# Fitting a Helical Minibinder to an Immunoglobulin V-Set Surface

The binding site on this immunoglobulin V-set domain-containing protein, from the birds of the group Neognathae, mixes greasy side chains with polar and charged ones. An 82-residue minibinder faces the problem of covering the first kind without leaving the second cut off from both water and bonding partners. Every structure and binding outcome described here is computed, not measured.

Target sequence: MRPSNLLQLSQKSQSFLTFLSPGPKASGIVEQAPLYVNPQQGQSVNITCALKTPHEDEGIYLLKTHVQPEQVLYVSSQNASTVSPAFANRLEYSKEGKKIVITLHNLWRNDSDVYVCAGVVKNSSFLSASRSGTMMLIKGILLLVQS

Starting binder: DEEEEFLEMMGEMMEEMKEEYIEENPEEKEEVEEFVKERQEEFSELLEEYKKLKKEGGDEDKLFKIEHQMRSFIMDFFQELQ

Predicted starting complex, target first:
């Protein structure tokens, strides 16, 4: 049995889990699909997120989460948005109320990550995150040499 | 149960990822086989713990944490074989 390896994996992700704690009544508040995508380099994927809370929300985040939390997109309830520079000109979204479809274009190997939707609920001190997120593994890493 | 089936599938894909890496890097075969075998054993332990927690029910915080640990494990494994 290798308890040290399991502990290392656990410690590596613990501070992120604390930040994105679903809170005592957050189960099922954010729905996200799909669980997994395996696109080819250069392709596009859609991530769908829905806040299932009756409470008023302030906005929705999409985060990369594997190494450390990193914002990809924020869209406020007033439809103001911030897109990370890494995805400038490669991201589109369509938001209707508490539901958003996010399209990531022109994917490449460094985009592989676990992408998590998180909602900002008014008068809440926590982000409410989807349970599983979307694991994105970019296959067919381009090894073709262009001369 | 989509999540459990997905995580089981990811554990099985580790063997395919190993074989692809060895095909590209045959001189590293013995080192990679040992590395992947160790990682597969670790993931198996996580998966068994996950299944046990699911059967027990009621501890959503522990389930959330172990699901995230398993996804992070697969991401780390994938990145090491790139």

The binder's third helix supplies most of the starting interface. Its Glu60 and Glu67 form salt bridges with target Arg131, while its Phe64, Lys65 and His68 gather around target Leu17. Farther along, binder Arg71, Ile74, Met75 and Phe78 cover a patch around target Met135 and Leu137. From the first helix, Phe6 rests against target Tyr36 and Met135.

Each round is compared with the parent sequence, meaning the best design so far.

## The rim and the supporting helices

Round 1. If Q79D is introduced into the binder, predicted binding stays about the same. In the third helix, Gln79 only grazes target His66 and Ser112, and the shorter, negative aspartate grazes His66 alone. Binder Gln82 gains a hydrogen bond to target Arg109 without evident benefit, and the mutation is not kept.

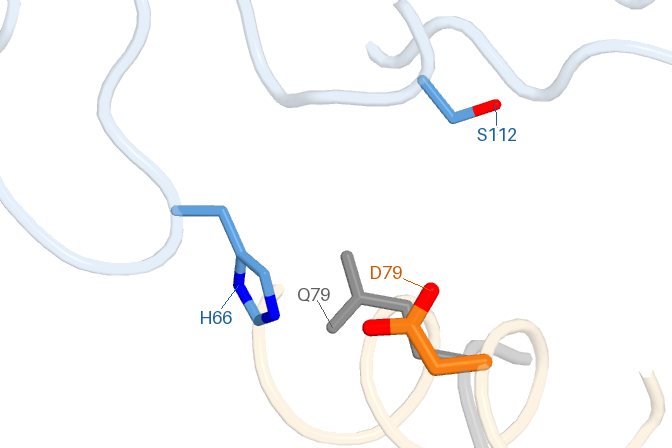
Q79D is shown with the old side chain in gray, the new one in orange, and target His66 and Ser112 in blue. Only one of the repeated predictions is pictured each time, with dashes for its possible hydrogen bonds; the discussion ignores those that don't recur across predictions.

Round 2. Modelled binding with L46W holds. Neither leucine nor the larger tryptophan keeps in touch with the target from this second-helix position, so the added nonpolar surface probably has nothing to grip. The parent sequence stands.

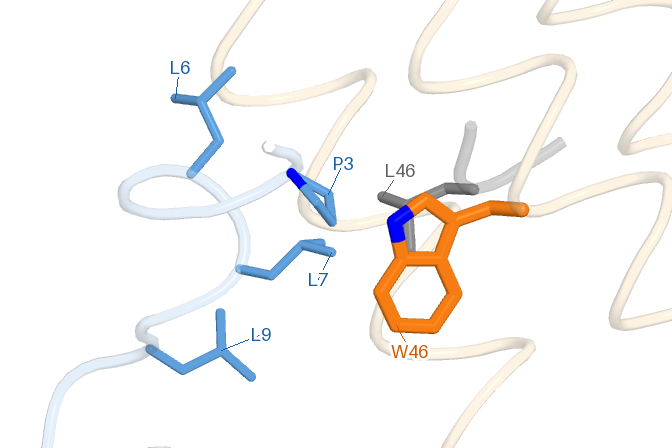
L46W is shown with target Pro3, Leu6, Leu7 and Leu9.

Round 3. If the binder carries E2Q, it is predicted to bind just as strongly. Glu2 in the first helix leans on target Leu35, whereas the neutral glutamine only brushes it. Neither the charge nor that contact seems important, and Glu2 stays.

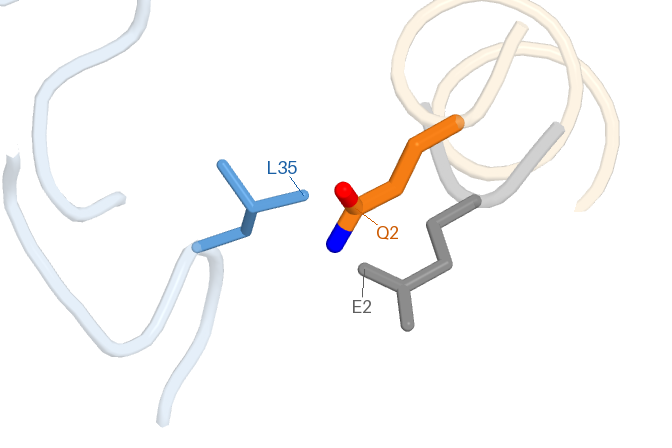
E2Q is shown with target Leu35.

## The central patch and its surroundings

Round 4. M75Y is expected to weaken the complex. Binder Met75 nestles among target His66, Ser112, Asp113, Met135 and Leu137. Tyrosine keeps these neighbors, adds target Val67 and Val114, and hydrogen-bonds to the Ser112 backbone, but binder Arg71 loses its packing against target Met135. The rigid ring may be too bulky here despite its extra contacts, and the mutation is dropped.

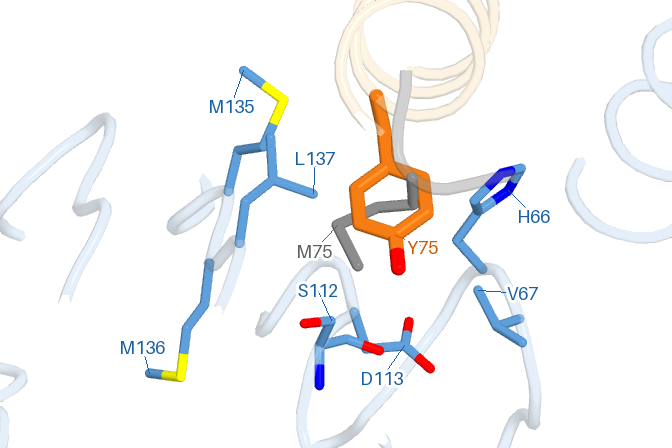
M75Y is shown among target His66, Val67, Ser112, Asp113, Met135 and Leu137.

Round 5. If E45D is introduced, computed binding stays about the same. This shortens an acidic second-helix side chain that has no lasting target contact in either form. Binder Met13 now meets target Tyr36 and binder Arg71 adds a hydrogen bond to target Ser132, but the parent sequence is retained.

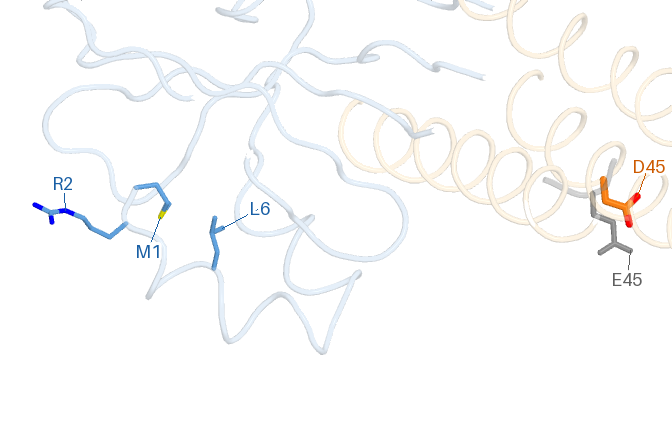
E45D is shown with target Met1, Arg2 and Leu6.

## Along the third helix

Round 6. Predicted binding with E42G, L63F and H68T holds. Binder position 42 remains off the interface, and position 63 only skims target Arg131 with either side chain. Threonine gives up the packing of His68 against target Phe16 and Leu17 as the binder shifts. That packing appears dispensable, although new contacts elsewhere may compensate. None of the mutations is kept.

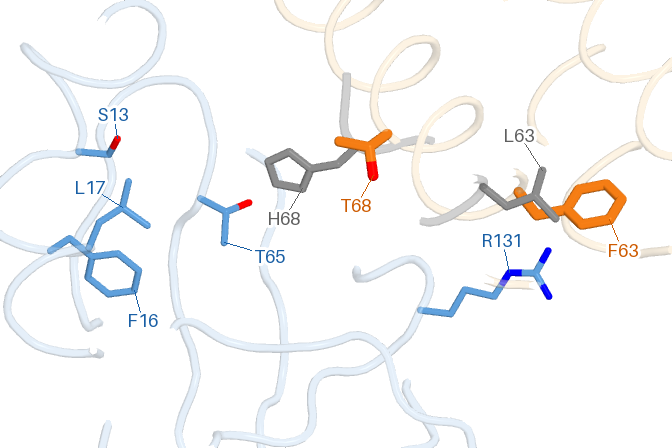
H68T and L63F are shown with target Ser13, Phe16, Leu17, Thr65 and Arg131.

Round 7. If the binder carries M17F, F64P and F78I, it is predicted to bind less strongly. Binder position 17 has no stable target contact before or after, and Ile78 still meets target Leu137. Phe64 lies against target Leu17, Pro22 and Arg131, but proline only grazes Arg131. Proline lacks the backbone NH that a helix uses for hydrogen bonding, so distortion is plausible, though losing the ring at 78 could also matter. The set is discarded.

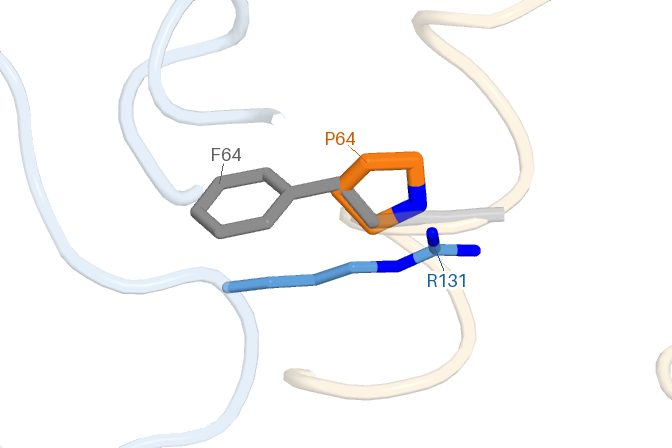
F64P is shown near target Arg131, with the old binder laid onto the new pose.

Round 8. Together, E60F, M75F and Q82E are expected to weaken the complex. Binder position 60 trades its salt bridge with target Arg131 for packing against target Ser27, while Glu82 gains a bridge to target Arg109. Phe75 puts a ring into the central patch, and binder Arg71 loses its hydrogen bond to the target Ser132 backbone. Crowding would fit round 4, but no single mutation can be blamed, and none is kept.

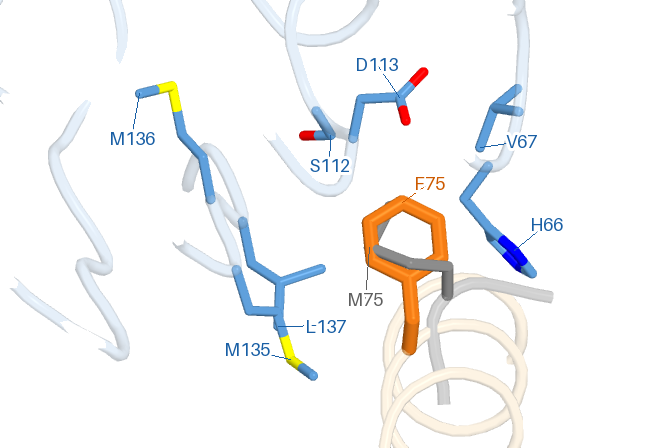
M75F is shown among target His66, Val67, Ser112, Asp113, Met135 and Leu137.

Round 9. If K65E is introduced, predicted binding improves. Binder Lys65 rests on target Leu17, whereas glutamate has no persistent partner. The binder repositions, bringing its Met13 against target Tyr36. Both contact changes also occur in neutral rounds, so they do not explain the gain. A negative charge may simply suit a region bearing target Lys25 and Arg131. K65E enters the parent sequence.

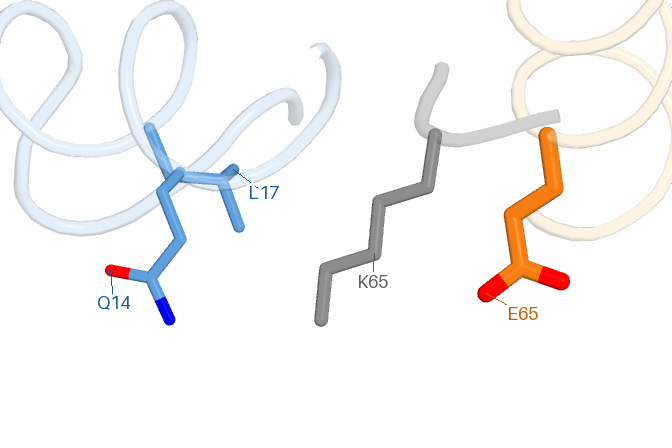
K65E is shown with target Gln14 and Leu17.

## The binder's tail and the aromatic flanks

Round 10. Modelled binding with Q82L worsens. The binder's terminal Gln82 lightly touches target Arg109, and leucine finds no stable contact. A greasy side chain may be poorly suited to this end, though so faint a contact explains little. Gln82 stays.

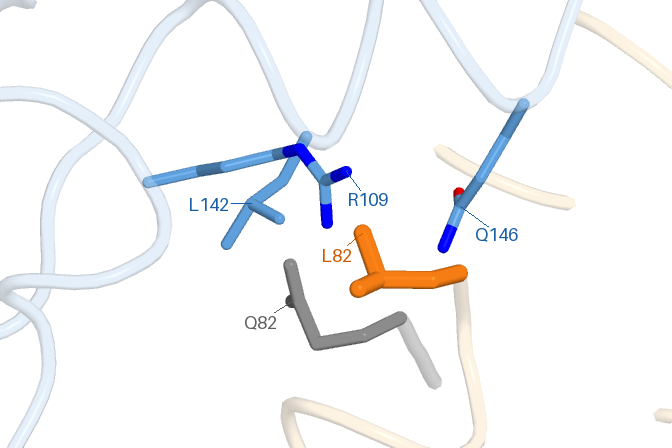
Q82L is shown with target Arg109, Leu142 and Gln146.

Round 11. If the binder carries F6M, D61Y and F64Q, it is predicted to bind just as strongly. Met6 keeps target Tyr36 but lets go of Leu35 and Met135. Gln64 keeps target Arg131 but loses Pro24, which binder Tyr61 now reaches from a previously idle position. Losses and gains may cancel, and the parent sequence is unchanged.

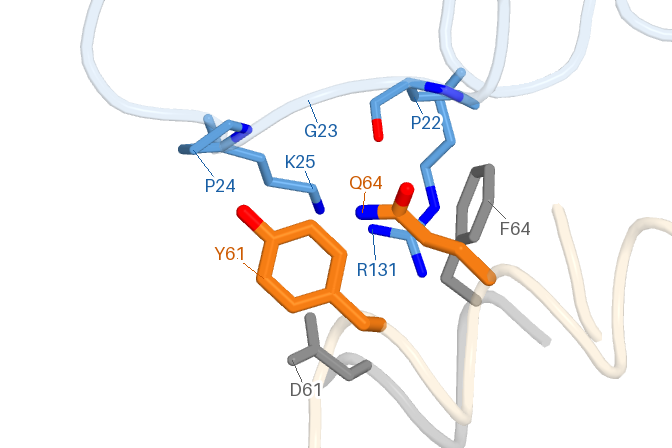
F64Q and D61Y are shown with target Pro22, Gly23, Pro24, Lys25 and Arg131.

Round 12. F78M is expected to weaken the complex. Binder Phe78 covers target Ser112 and Leu137, while methionine reaches only Leu137, and nearby binder Met75 loses target Val114. A broad, rigid ring seems to fill this spot better than a flexible chain, which would also fit the isoleucine in round 7. The mutation is dropped.

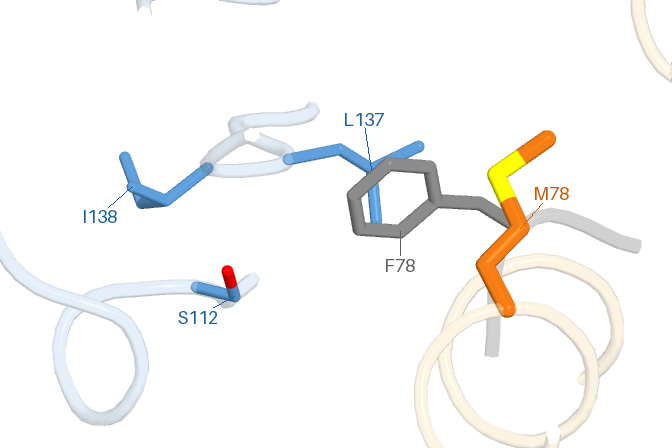
F78M is shown with target Ser112, Leu137 and Ile138.

Round 13. If G11P is introduced, computed binding stays about the same. Neither residue engages the target from this first-helix position. As the pose moves, binder Met10 leaves target Tyr36 and binder Phe78 reaches target Ile138. Proline often disrupts helices, yet no cost is apparent here. Gly11 remains.

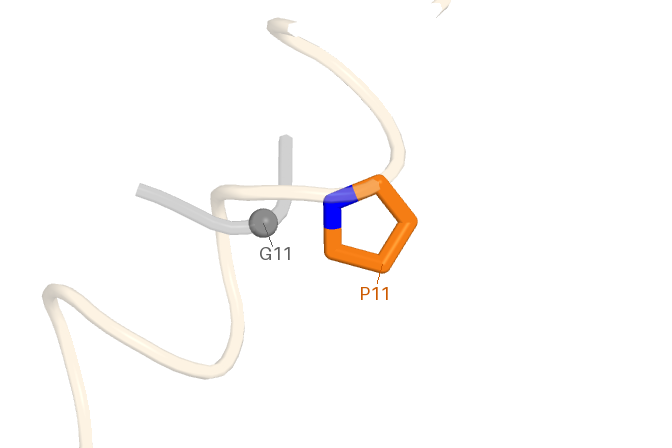
G11P is shown with no target residue close enough to be drawn.

Round 14. Predicted binding with E24N, Q69E and F78Y improves. Binder position 24 exchanges packing against target Leu142 for a glancing touch of Leu143, and position 69 stays out of contact. Tyr78 preserves the ring's packing against target Ser112 and Leu137 while adding hydrogen bonds to Ser112 and the backbone of target Ile138. Its hydroxyl is a plausible source of the gain, but the pose also shifts and F78Y is not tested alone. All three mutations join the parent sequence.

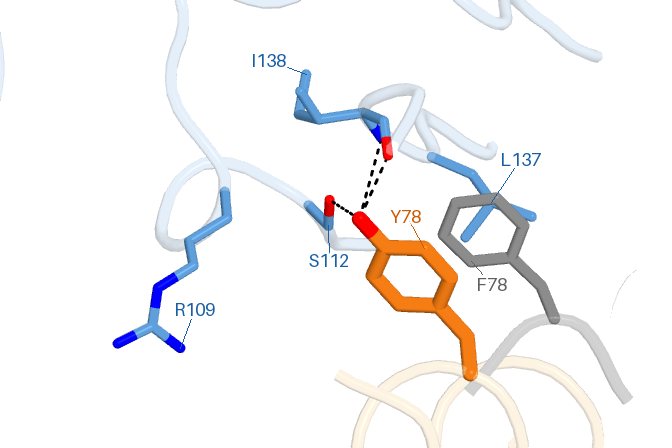
F78Y is shown with target Arg109, Ser112, Leu137 and Ile138.

## Around target Arg131 and Met135

Round 15. If the binder carries E3R, M9F and E28A, it is predicted to bind just as strongly. Binder Glu3 hydrogen-bonds to target Ser132, whereas arginine lies against target Arg131, bringing like charges together. Phe9 meets target Tyr36 as methionine does, and loop position 28 stays clear of the target. Water may soften the repulsion at this edge. The set is not adopted.

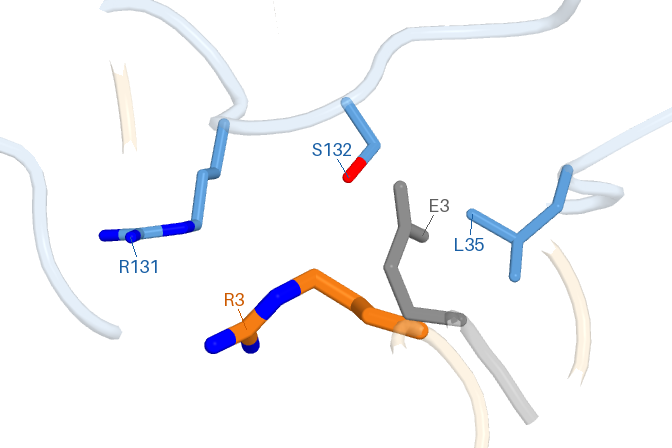
E3R is shown with target Leu35, Arg131 and Ser132.

Round 16. D61I is expected to weaken the complex. Binder Asp61 has no regular partner, while isoleucine settles on target Pro22. In the shifted pose, binder Phe64 loses target Lys25 and Ala26, and binder Glu65 loses the salt bridge it makes with Lys25 in the current parent sequence. Tyrosine at 61 is tolerated alongside other mutations in round 11, so the rearrangement may matter more than the lost charge. Asp61 stays.

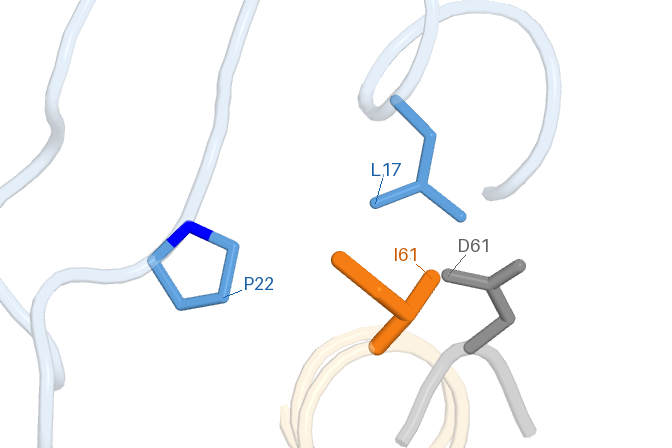
D61I is shown with target Leu17 and Pro22, with the old binder laid onto the new pose.

Round 17. If E20I, N24A and R71N are introduced, predicted binding weakens greatly. In the first helix, position 20 moves from target Ile141 to Leu143, and position 24 loses its faint contact. Binder Arg71 stretches across target Val114, Ser132 and Met135, but the short asparagine reaches only Met135. Binder Met10 and Met13 also come away from target Met135 and Tyr36, respectively. Losing arginine's reach is the likeliest cause, although it is not isolated. The set is discarded.

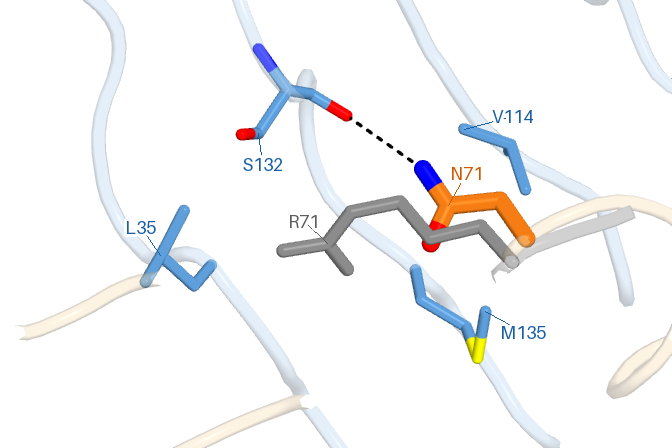
R71N is shown with target Leu35, Val114, Ser132 and Met135.

Round 18. Modelled binding with F64M holds. Binder Phe64 touches target Phe16, Leu17, Leu20, Lys25, Ala26 and Arg131, of which methionine keeps only Arg131. The bridge from binder Glu65 to target Lys25 also disappears. Neither the broad packing nor that bridge therefore seems essential, a reminder that a well-connected residue can contribute little. The parent sequence keeps Phe64.

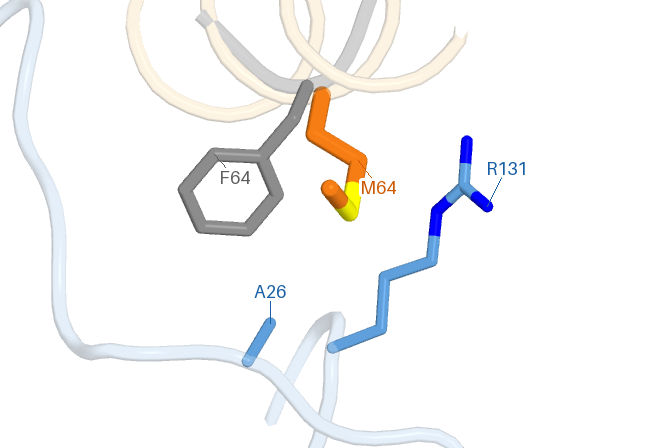
F64M is shown with target Ala26 and Arg131, with the old binder laid onto the new pose.

Round 19. If the binder carries M75V, it is predicted to bind more strongly. Valine retains target His66, Ser112, Asp113 and Leu137 while giving up Val114 and Met135. The binder resettles, and its His68 packs against target Thr65 and hydrogen-bonds to that residue's backbone. A compact side chain may let the helix seat better, consistent with the poorer results for tyrosine and for the set containing phenylalanine here. M75V is kept.

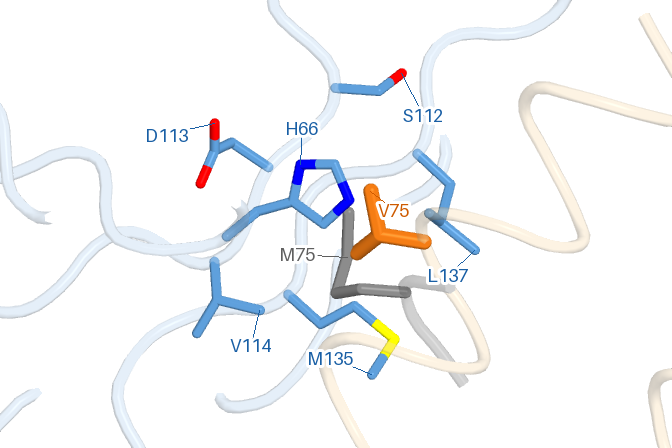
M75V is shown among target His66, Ser112, Asp113, Val114, Met135 and Leu137.

## The whole interface

The best design overall carries E24N, K65E, Q69E, M75V and F78Y. It is predicted to bind far better than the starting binder, and its interface is modelled with confidence.

Final binder: DEEEEFLEMMGEMMEEMKEEYIENNPEEKEEVEEFVKERQEEFSELLEEYKKLKKEGGDEDKLFEIEHEMRSFIVDFYQELQ

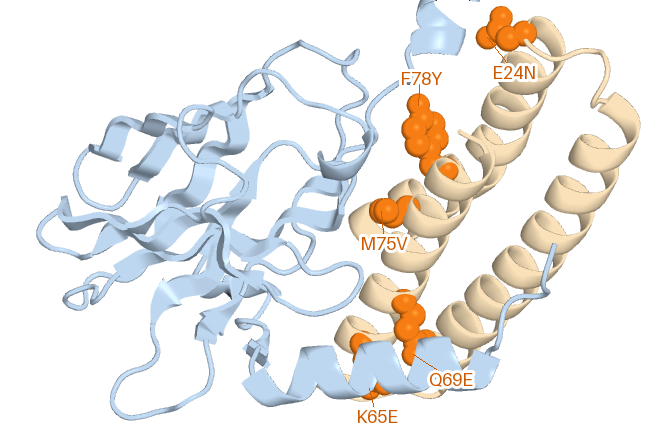
The final complex is shown with the target in pale blue, the binder in pale orange, and side chains that differ from the start as orange spheres.

The predictions favor a binder anchored by positions 71, 75 and 78 on one face of its third helix. Position 71 appears to need arginine's long reach across target Val114, Ser132 and Met135. Position 75 does best with a small nonpolar side chain such as valine. Position 78 favors an aromatic ring over target Leu137, and tyrosine also offers a hydrogen bond, made to target Asn38 in the final model.

Around this core, the favored design has glutamate rather than lysine at 65, pairs its Glu60 and Glu67 with target Arg131, and lays its Phe6, Met10 and Met13 against target Tyr36. Binder position 64 is more forgiving than its contacts suggest. The predictions argue against bulky rings at 75, losing the ring at 78, isoleucine at 61 and leucine at 82. Shortening Arg71, replacing Glu60 or putting proline at 64 also looks unfavorable, though each is seen only alongside other mutations.